Designing a nanobody against a Spirochaetota PBP domain protein

The target was a PBP domain-containing protein from a Spirochaetota bacterium. The site of interest comprised a helical stretch and its neighbouring loops.

Target sequence: MKTIITLLALSLMAPLAAQETDIALIVNKAIAVEKISAQDVRDIFTAKKRSWDDSTAVKIVIQSKNLPSFFEKFLGMSDSSFKKLWLKLTLEGKAKAPTDLTSDTEVLKYVAENSGAIGYVKAAALTDAVKRVSVTE

Starting nanobody (VHH), numbered sequentially along the chain: QVQLVESGGGLVQAGGSLRLSCAASGSSVSDYVTGWYRQAPGKQRELVAAILPDGGTIYADSVKGRFTISRDNAKNTVYLQMNSLKPGDTAVYYCNLVEVYSNGLKYYWGQGTQVTVSS

The two are predicted to dock like this:
């Protein structure tokens, strides 16, 4: 429930109950993608899509501690379900576990330095070292 | 220093049951992914079952419905109840503890315990 309590009757200025962190999906600049469907985001982060169109391996980086809301908002998965999926794949030797970093700065560096990398940061932390991609649908 | 000691292996007839135990020291089994792998002669080591810190379980398809992993946090021990055993279950069974890092897994292993299922 959102209620504007500002004395200036700014009922549409900002929701009072919650403000959500704006999360930006980012890729290495060498990846020739500017828009990505919500389904492709899910397929990438759940190991159903493991290569970009040019056959470069997808390298996933996550921030499970810093940005835990990503999993439900972008993947429709709980944090625990995501971790269990990847843990099973990794324990079975079927996939390499995602890199899990603790800050936007670390993720930006990782994505900038690794071809095939995809990750996410707070939008306010974006730099020109990486490319933001839009999620469609 | 993490140490894992398996027990409970042995010879059993097909259709029988065994319970494997893995006593851990140097780490709490409730804080890590723990579980069992097995390796038959001439085959790759394969996952059998794992139990997560939150109590969730993972099973290999070949053992679902027959094997049950469990944990006793007070004894710092992980168990594998193996029912309806088949000759194909013959292998060395290894307990493991897994630390999850940002870019990989680190496995700690026991010495293994032999399970032999005769027809």
């Amino acid at each position: 429930m959102k209620t504007i309590i500002t004395l200036l009757a700014l009922s549409l200025m900002a929701p009072l109950a919650a403000q959500e962190t704006d999360i930006a999906l980012i890729v290495n600049k060498a990846i020739a993608v500017e828009k990505i469907s919500a389904q492709d985001v899910r397929d990438i982060f759940t190991a159903k899509k493991r290569s970009w169109d040019d056959s470069t391996a997808v390298k996933i980086v996550i921030q499970s501690k810093n940005l835990p809301s990503f999993f439900e908002k972008f993947l429709g998965m709980s944090d625990s379900s995501f971790k269990k999926l990847w843990l099973k794949l990794t324990l079975e030797g079927k996939a390499k576990a995602p890199t899990d970093l603790t800050s936007d700065t670390e993720v930006l560096k990782y994505v900038a330095e690794n071809s095939g990398a995809i990750g996410y940061v707070k939008a306010a932390a974006l730099t020109d070292a990486v490319k933001r991609v839009s999620v469609t649908e | 220093q993490v140490q894992l000691v398996e027990s409970g292996g042995g010879l059993v007839q097909a259709g029988g049951s065994l319970r494997l135990s893995c006593a851990a020291s140097g780490s709490s089994v409730s804080d890590y992914v723990t579980g069992w792998y097995r390796q038959a002669p001439g085959k790759q080591r394969e996952l059998v079952a794992a139990i997560l810190p939150d109590g969730g379980t993972i099973y290999a398809d070949s053992v679902k419905g027959r094997f049950t992993i469990s944990r006793d946090n007070a004894k710092n021990t992980v168990y594998l109840q193996m029912n309806s055993l088949k000759p194909g279950d013959t292998a060395v069974y290894y307990c493991n503890l897994v630390e999850v890092y940002s870019n990989g897994l680190k496995y700690y292993w026991g010495q293994g315990t032999q399970v032999t299922v005769s027809s």

All structures and effects described here came from computed predictions of the interface, with nothing measured. The starting nanobody, which could not be placed reliably on the target, was the first working design, and replacements were carried forward only where stated.

Leu52 to Arg in CDR2, with Tyr107 to Pro in CDR3, appeared to impair predicted binding. Neither the variant nor its parent had a dependable pose, so contacts could not explain the loss.

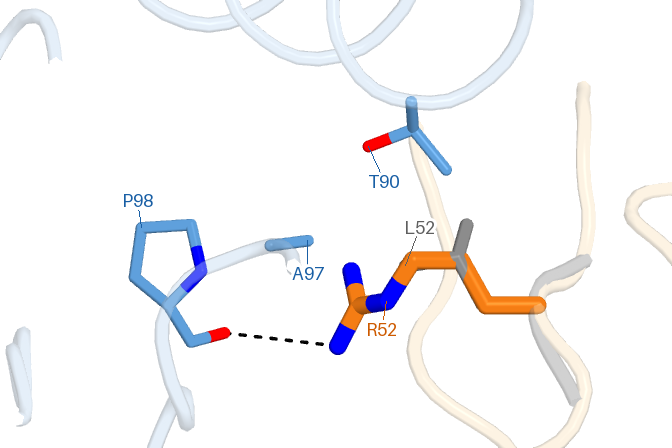
Leu52 to Arg near target Thr90, Ala97 and Pro98, with the old binder overlaid on the new pose (old side chain gray, new orange, target residues blue). Throughout, dashed lines are the polar contacts of just the one model drawn; the description keeps to bonds found in a majority of the models.

A variant carrying Val98 to Tyr and Ser102 to Tyr, both in CDR3, underperformed the working design in modelled binding. The two added rings left its placement uncertain.

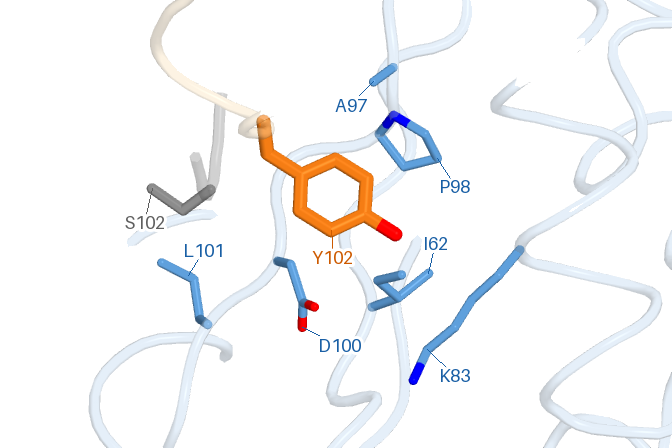
Ser102 to Tyr near target Ile62, Lys83 and Asp100.

Relative to the working design, Val33 to Met, Thr57 to Pro and Leu105 to Met were predicted to disfavor complex formation. With one change in each CDR and no settled pose, none could be singled out.

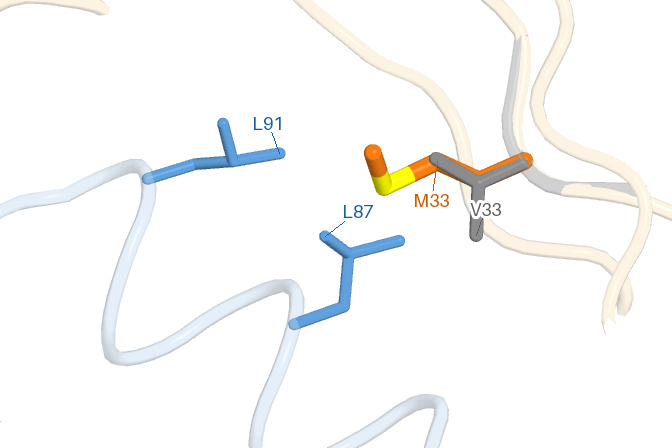
Val33 to Met near target Leu87 and Leu91, with the old binder overlaid on the new pose.

Leu52 to Trp with Leu105 to Tyr weakened computed binding. Exchanging these leucines for larger aromatic residues produced no interpretable interface.

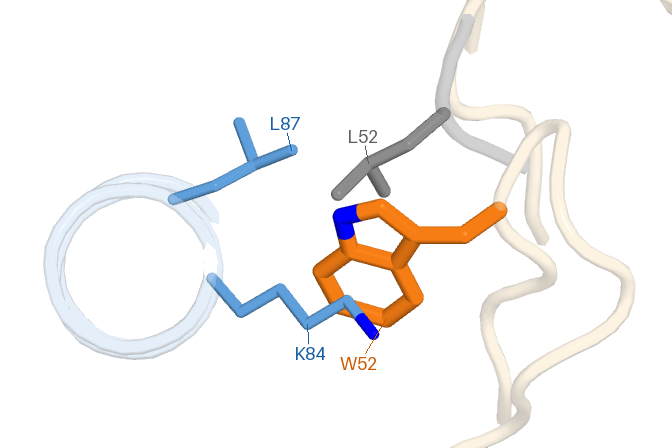
Leu52 to Trp beside target Lys84 and Leu87.

The Val100 to Phe variant was predicted to bind more tightly than the working design. A credible pose emerged, with this CDR3 ring resting against Leu87 on the target helix. Phenylalanine probably reached a hydrophobic surface that valine was too short to cover. The replacement was kept.

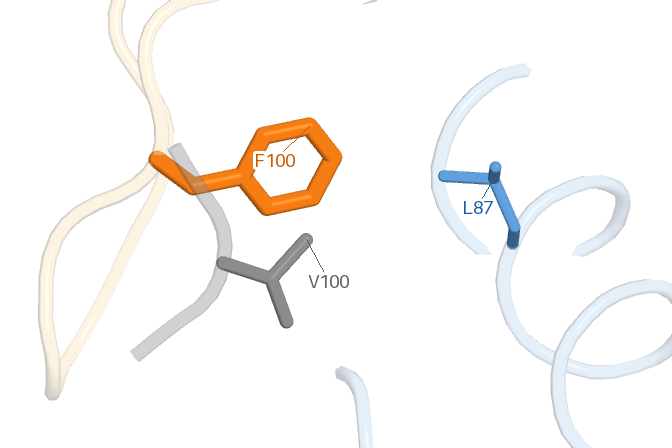
Val100 to Phe beside target Leu87.

Ile58 to Trp was predicted to be highly detrimental to binding. The CDR2 isoleucine had lain against target Lys84, Leu87 and Lys88, whereas the variant had no reliable placement. The indole may have been too bulky to sit so near the helix.

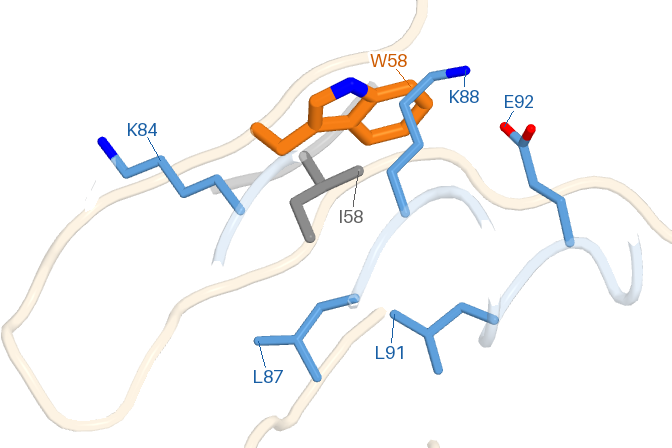
Ile58 to Trp among target Lys84, Leu87, Lys88, Leu91 and Glu92.

Asn103 to Ser appeared to have essentially no effect on predicted binding. In this pose neither residue made lasting contact with the target, which presumably made the exchange harmless. Asparagine stayed.

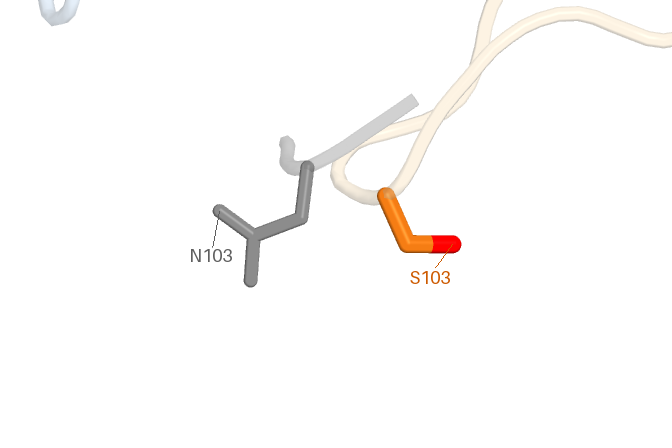
Asn103 to Ser, with no target residue near enough to draw.

A variant carrying Ala50 to Lys, Thr57 to Gly and Tyr59 to His fell far below the working design in modelled binding. Binder Ala50 and Tyr59 had grazed target Leu91 and Lys88, respectively, and the Thr57 backbone had hydrogen-bonded to target Lys84. The pose became uncertain, perhaps because a charge now faced a leucine or because glycine loosened CDR2.

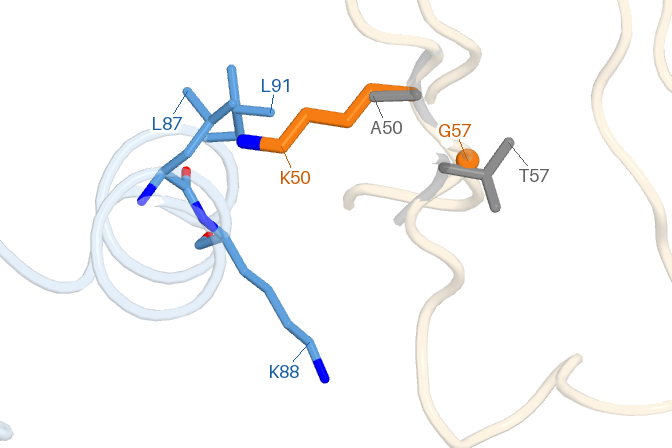
Ala50 to Lys and Thr57 to Gly near target Leu87, Lys88 and Leu91, with the variant overlaid on the earlier pose.

Relative to the working design, Phe100 to Pro was predicted to disfavor complex formation. The ring that had met target Leu87 was gone, and so was the defined pose. Proline, like the original valine, probably lacked the reach, and it also restricts the backbone.

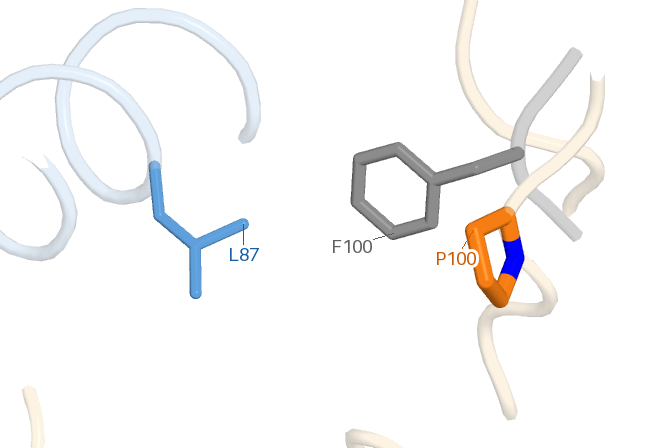
Phe100 to Pro beside target Leu87.

Val98 to Ala reduced computed binding. Valine had only brushed target Leu91, yet trimming it left the binder without a clear placement. Its methyl groups may have contributed through that light contact or by supporting CDR3.

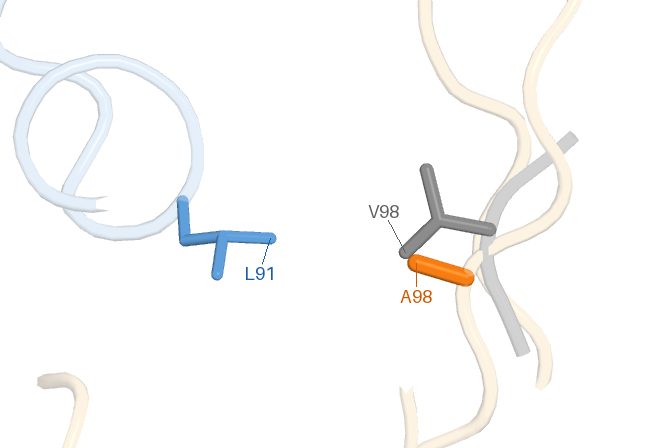
Val98 to Ala beside target Leu91.

The variant combining Val29 to Ile, Gly56 to Asp and Leu105 to His was predicted to bind more tightly than the working design. Where glycine had made no stable contact, Asp56 leaned against target Lys84 and formed a salt bridge with it. Binder position 29 stayed out of the interface, and His105 touched target Thr90 more lightly than leucine had. The charge pair was the likeliest source of the gain, although it was not tested alone. All three replacements were kept.

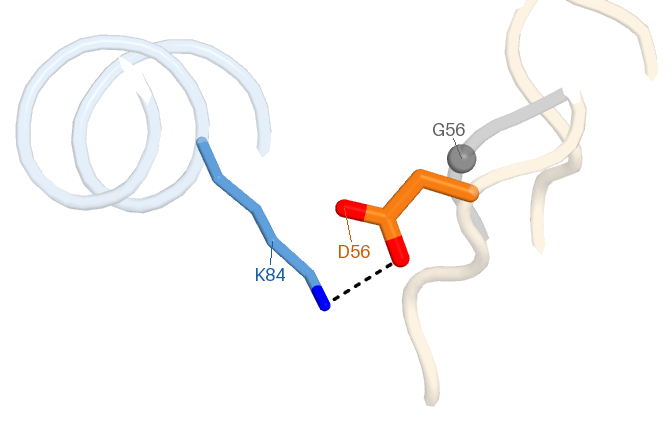
Gly56 to Asp beside target Lys84.

Val98 to Phe was predicted to be strongly detrimental to binding. Valine's glancing contact with target Leu91 gave way to an unresolved pose, suggesting that the existing arrangement could not accommodate a ring there.

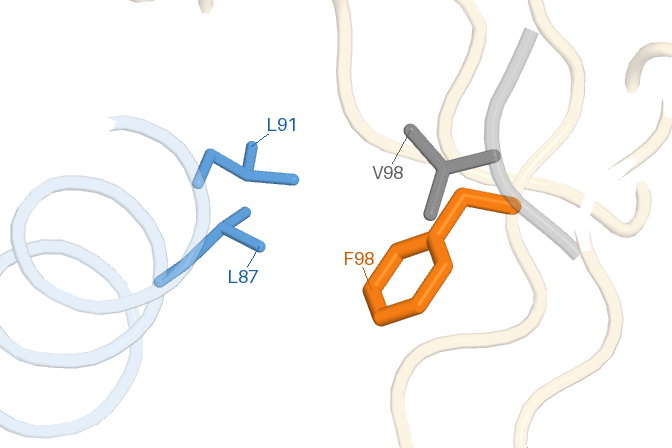
Val98 to Phe beside target Leu87 and Leu91.

Ser102 to Tyr with Asn103 to Ser appeared to impair predicted binding. Unlike the serine it replaced, Tyr102 engaged target Ile62, Phe82, Trp86, Pro98 and Asp100, while binder position 103 remained free. The nanobody shifted, bringing its Val33 against target Leu87 and its Leu52 and Asp54 to target Lys84. However, binder Tyr37 lost a hydrogen bond to the backbone of target Leu91, and binder Thr57 and Ile58 released target Lys84. These losses may have outweighed the gains.

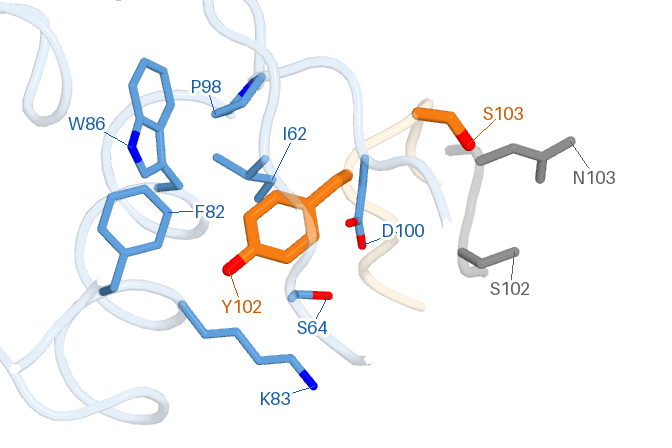
Ser102 to Tyr and Asn103 to Ser near target Ile62, Phe82, Trp86 and Asp100, with the old binder overlaid on the new pose.

A variant carrying Thr57 to Ser roughly matched the working design in modelled binding. Both residues hydrogen-bonded to target Lys84 through their backbone, so threonine's methyl group seemed dispensable. The working design was unchanged.

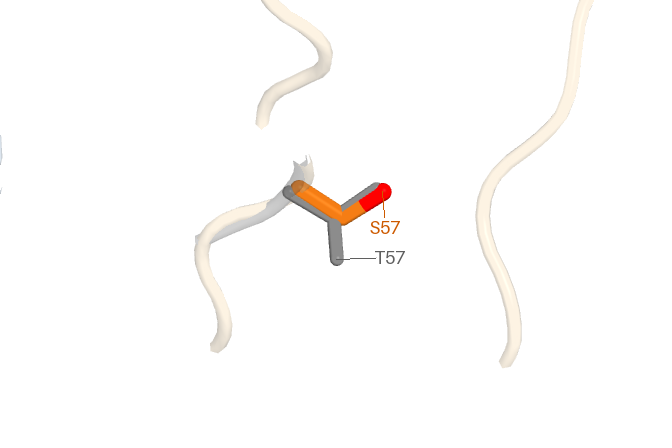
Thr57 to Ser, with no target residue near enough to draw.

Relative to the working design, Val98 to Phe with Ser102 to Tyr was predicted to favor complex formation strongly. Phe98 covered target Leu87, Thr90 and Leu91, where valine had merely skimmed the last. Tyr102 reached target Ile62, Phe82, Lys83 and Asp100, where serine had made no lasting contact. As the nanobody moved, its Val33 met target Leu87, its Leu52 met target Lys84, and its Asp54 formed a salt bridge with that lysine. Binder Thr57 lost its hydrogen bond, and binder Ile58 left target Lys84 and Leu87.

Both replacements were kept. Phe98 alone had been unfavorable, as had Tyr102 alongside Ser103, so the two seemed to depend on each other. Plausibly, tyrosine encouraged a shifted pose that opened room for phenylalanine against the helix.

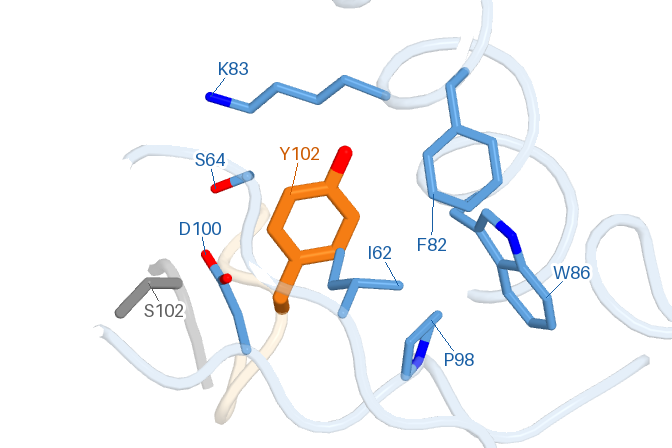
Ser102 to Tyr near target Ile62, Phe82, Lys83 and Asp100, with the old binder overlaid on the new pose.

Phe98 to Ile with Asn103 to Tyr sharply weakened computed binding. Ile98 retained only a faint contact with target Leu91, and binder Phe100 lost target Trp86, Thr90 and Ala97. Tyr103 preserved asparagine's packing against target Asp100 and the hydrogen bond to its backbone, and added target Thr99. Lost packing around binder positions 98 and 100 was therefore the more plausible cause, though the replacements were not separated.

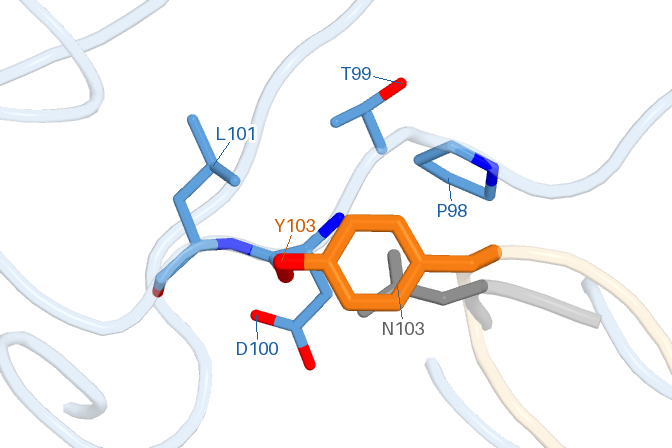
Asn103 to Tyr near target Pro98, Thr99, Asp100 and Leu101.

The variant combining Phe100 to Glu and Tyr102 to Pro was predicted to bind far less tightly than the working design. The two rings had spanned the target's helix and adjoining loops, whereas neither new residue held a contact. The nanobody slid back toward its earlier CDR2 contacts, and its Asp54 lost the salt bridge to target Lys84. Glutamate probably suited the nonpolar patch poorly, and proline lacked tyrosine's reach.

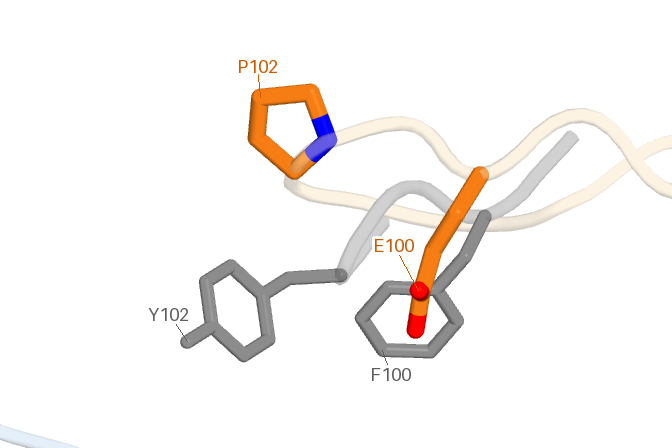
Phe100 to Glu and Tyr102 to Pro, with the old binder overlaid on the new pose and no target residue near enough to draw.

Val33 to Ile with Tyr102 to Pro was predicted to be severely detrimental to binding. Ile33 kept target Leu87 but lost Leu91, and Pro102 made none of tyrosine's contacts. The pose shifted, breaking salt bridges from binder Asp54 to target Lys84 and from binder Asp56 to target Lys88. This again suggested that Tyr102 steadied the pose, although Ile33 may have shared responsibility.

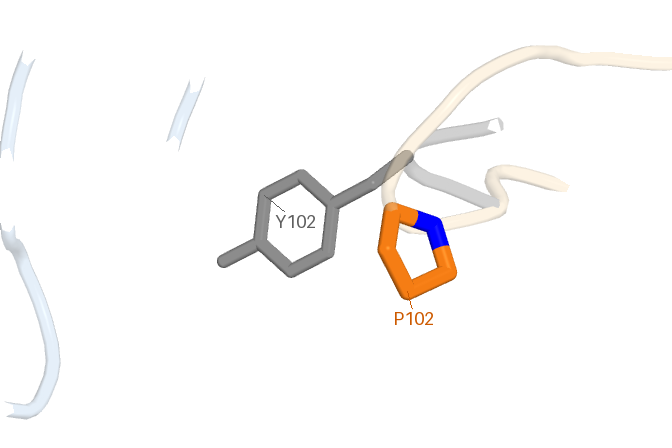
Tyr102 to Pro, with the old binder overlaid on the new pose and no target residue near enough to draw.

The best design overall carried Val29 to Ile, Gly56 to Asp, Val98 to Phe, Val100 to Phe, Ser102 to Tyr and Leu105 to His. Its interface was modelled with confidence, and its predicted binding far exceeded that of the starting nanobody.

Final sequence: QVQLVESGGGLVQAGGSLRLSCAASGSSISDYVTGWYRQAPGKQRELVAAILPDGDTIYADSVKGRFTISRDNAKNTVYLQMNSLKPGDTAVYYCNLFEFYYNGHKYYWGQGTQVTVSS

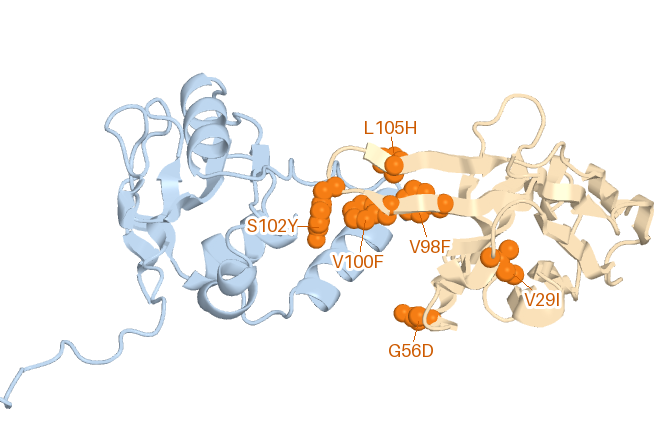
The whole final complex, with the target pale blue, the binder pale orange and side chains that differ from the start as orange spheres.

Against this target, the predictions favored three aromatic CDR3 residues working together. Phe98 and Phe100 covered the helix around target Leu87 and Thr90, while Tyr102 reached target Ile62 and Phe82. Aliphatic binder residues Val33, Leu47, Leu52 and Ile58 extended the packing, and binder Asn103 hydrogen-bonded to a target loop. In CDR2, acidic Asp54 and Asp56 paired with target Lys84, and Asp56 also with target Lys88.

The predictions disfavored variants with short or charged residues at binder position 100 or proline at 102 and, in the earlier pose, tryptophan at 58. They favored a ring at 98 only in the company of both Phe100 and Tyr102, so those three positions were best treated as a unit.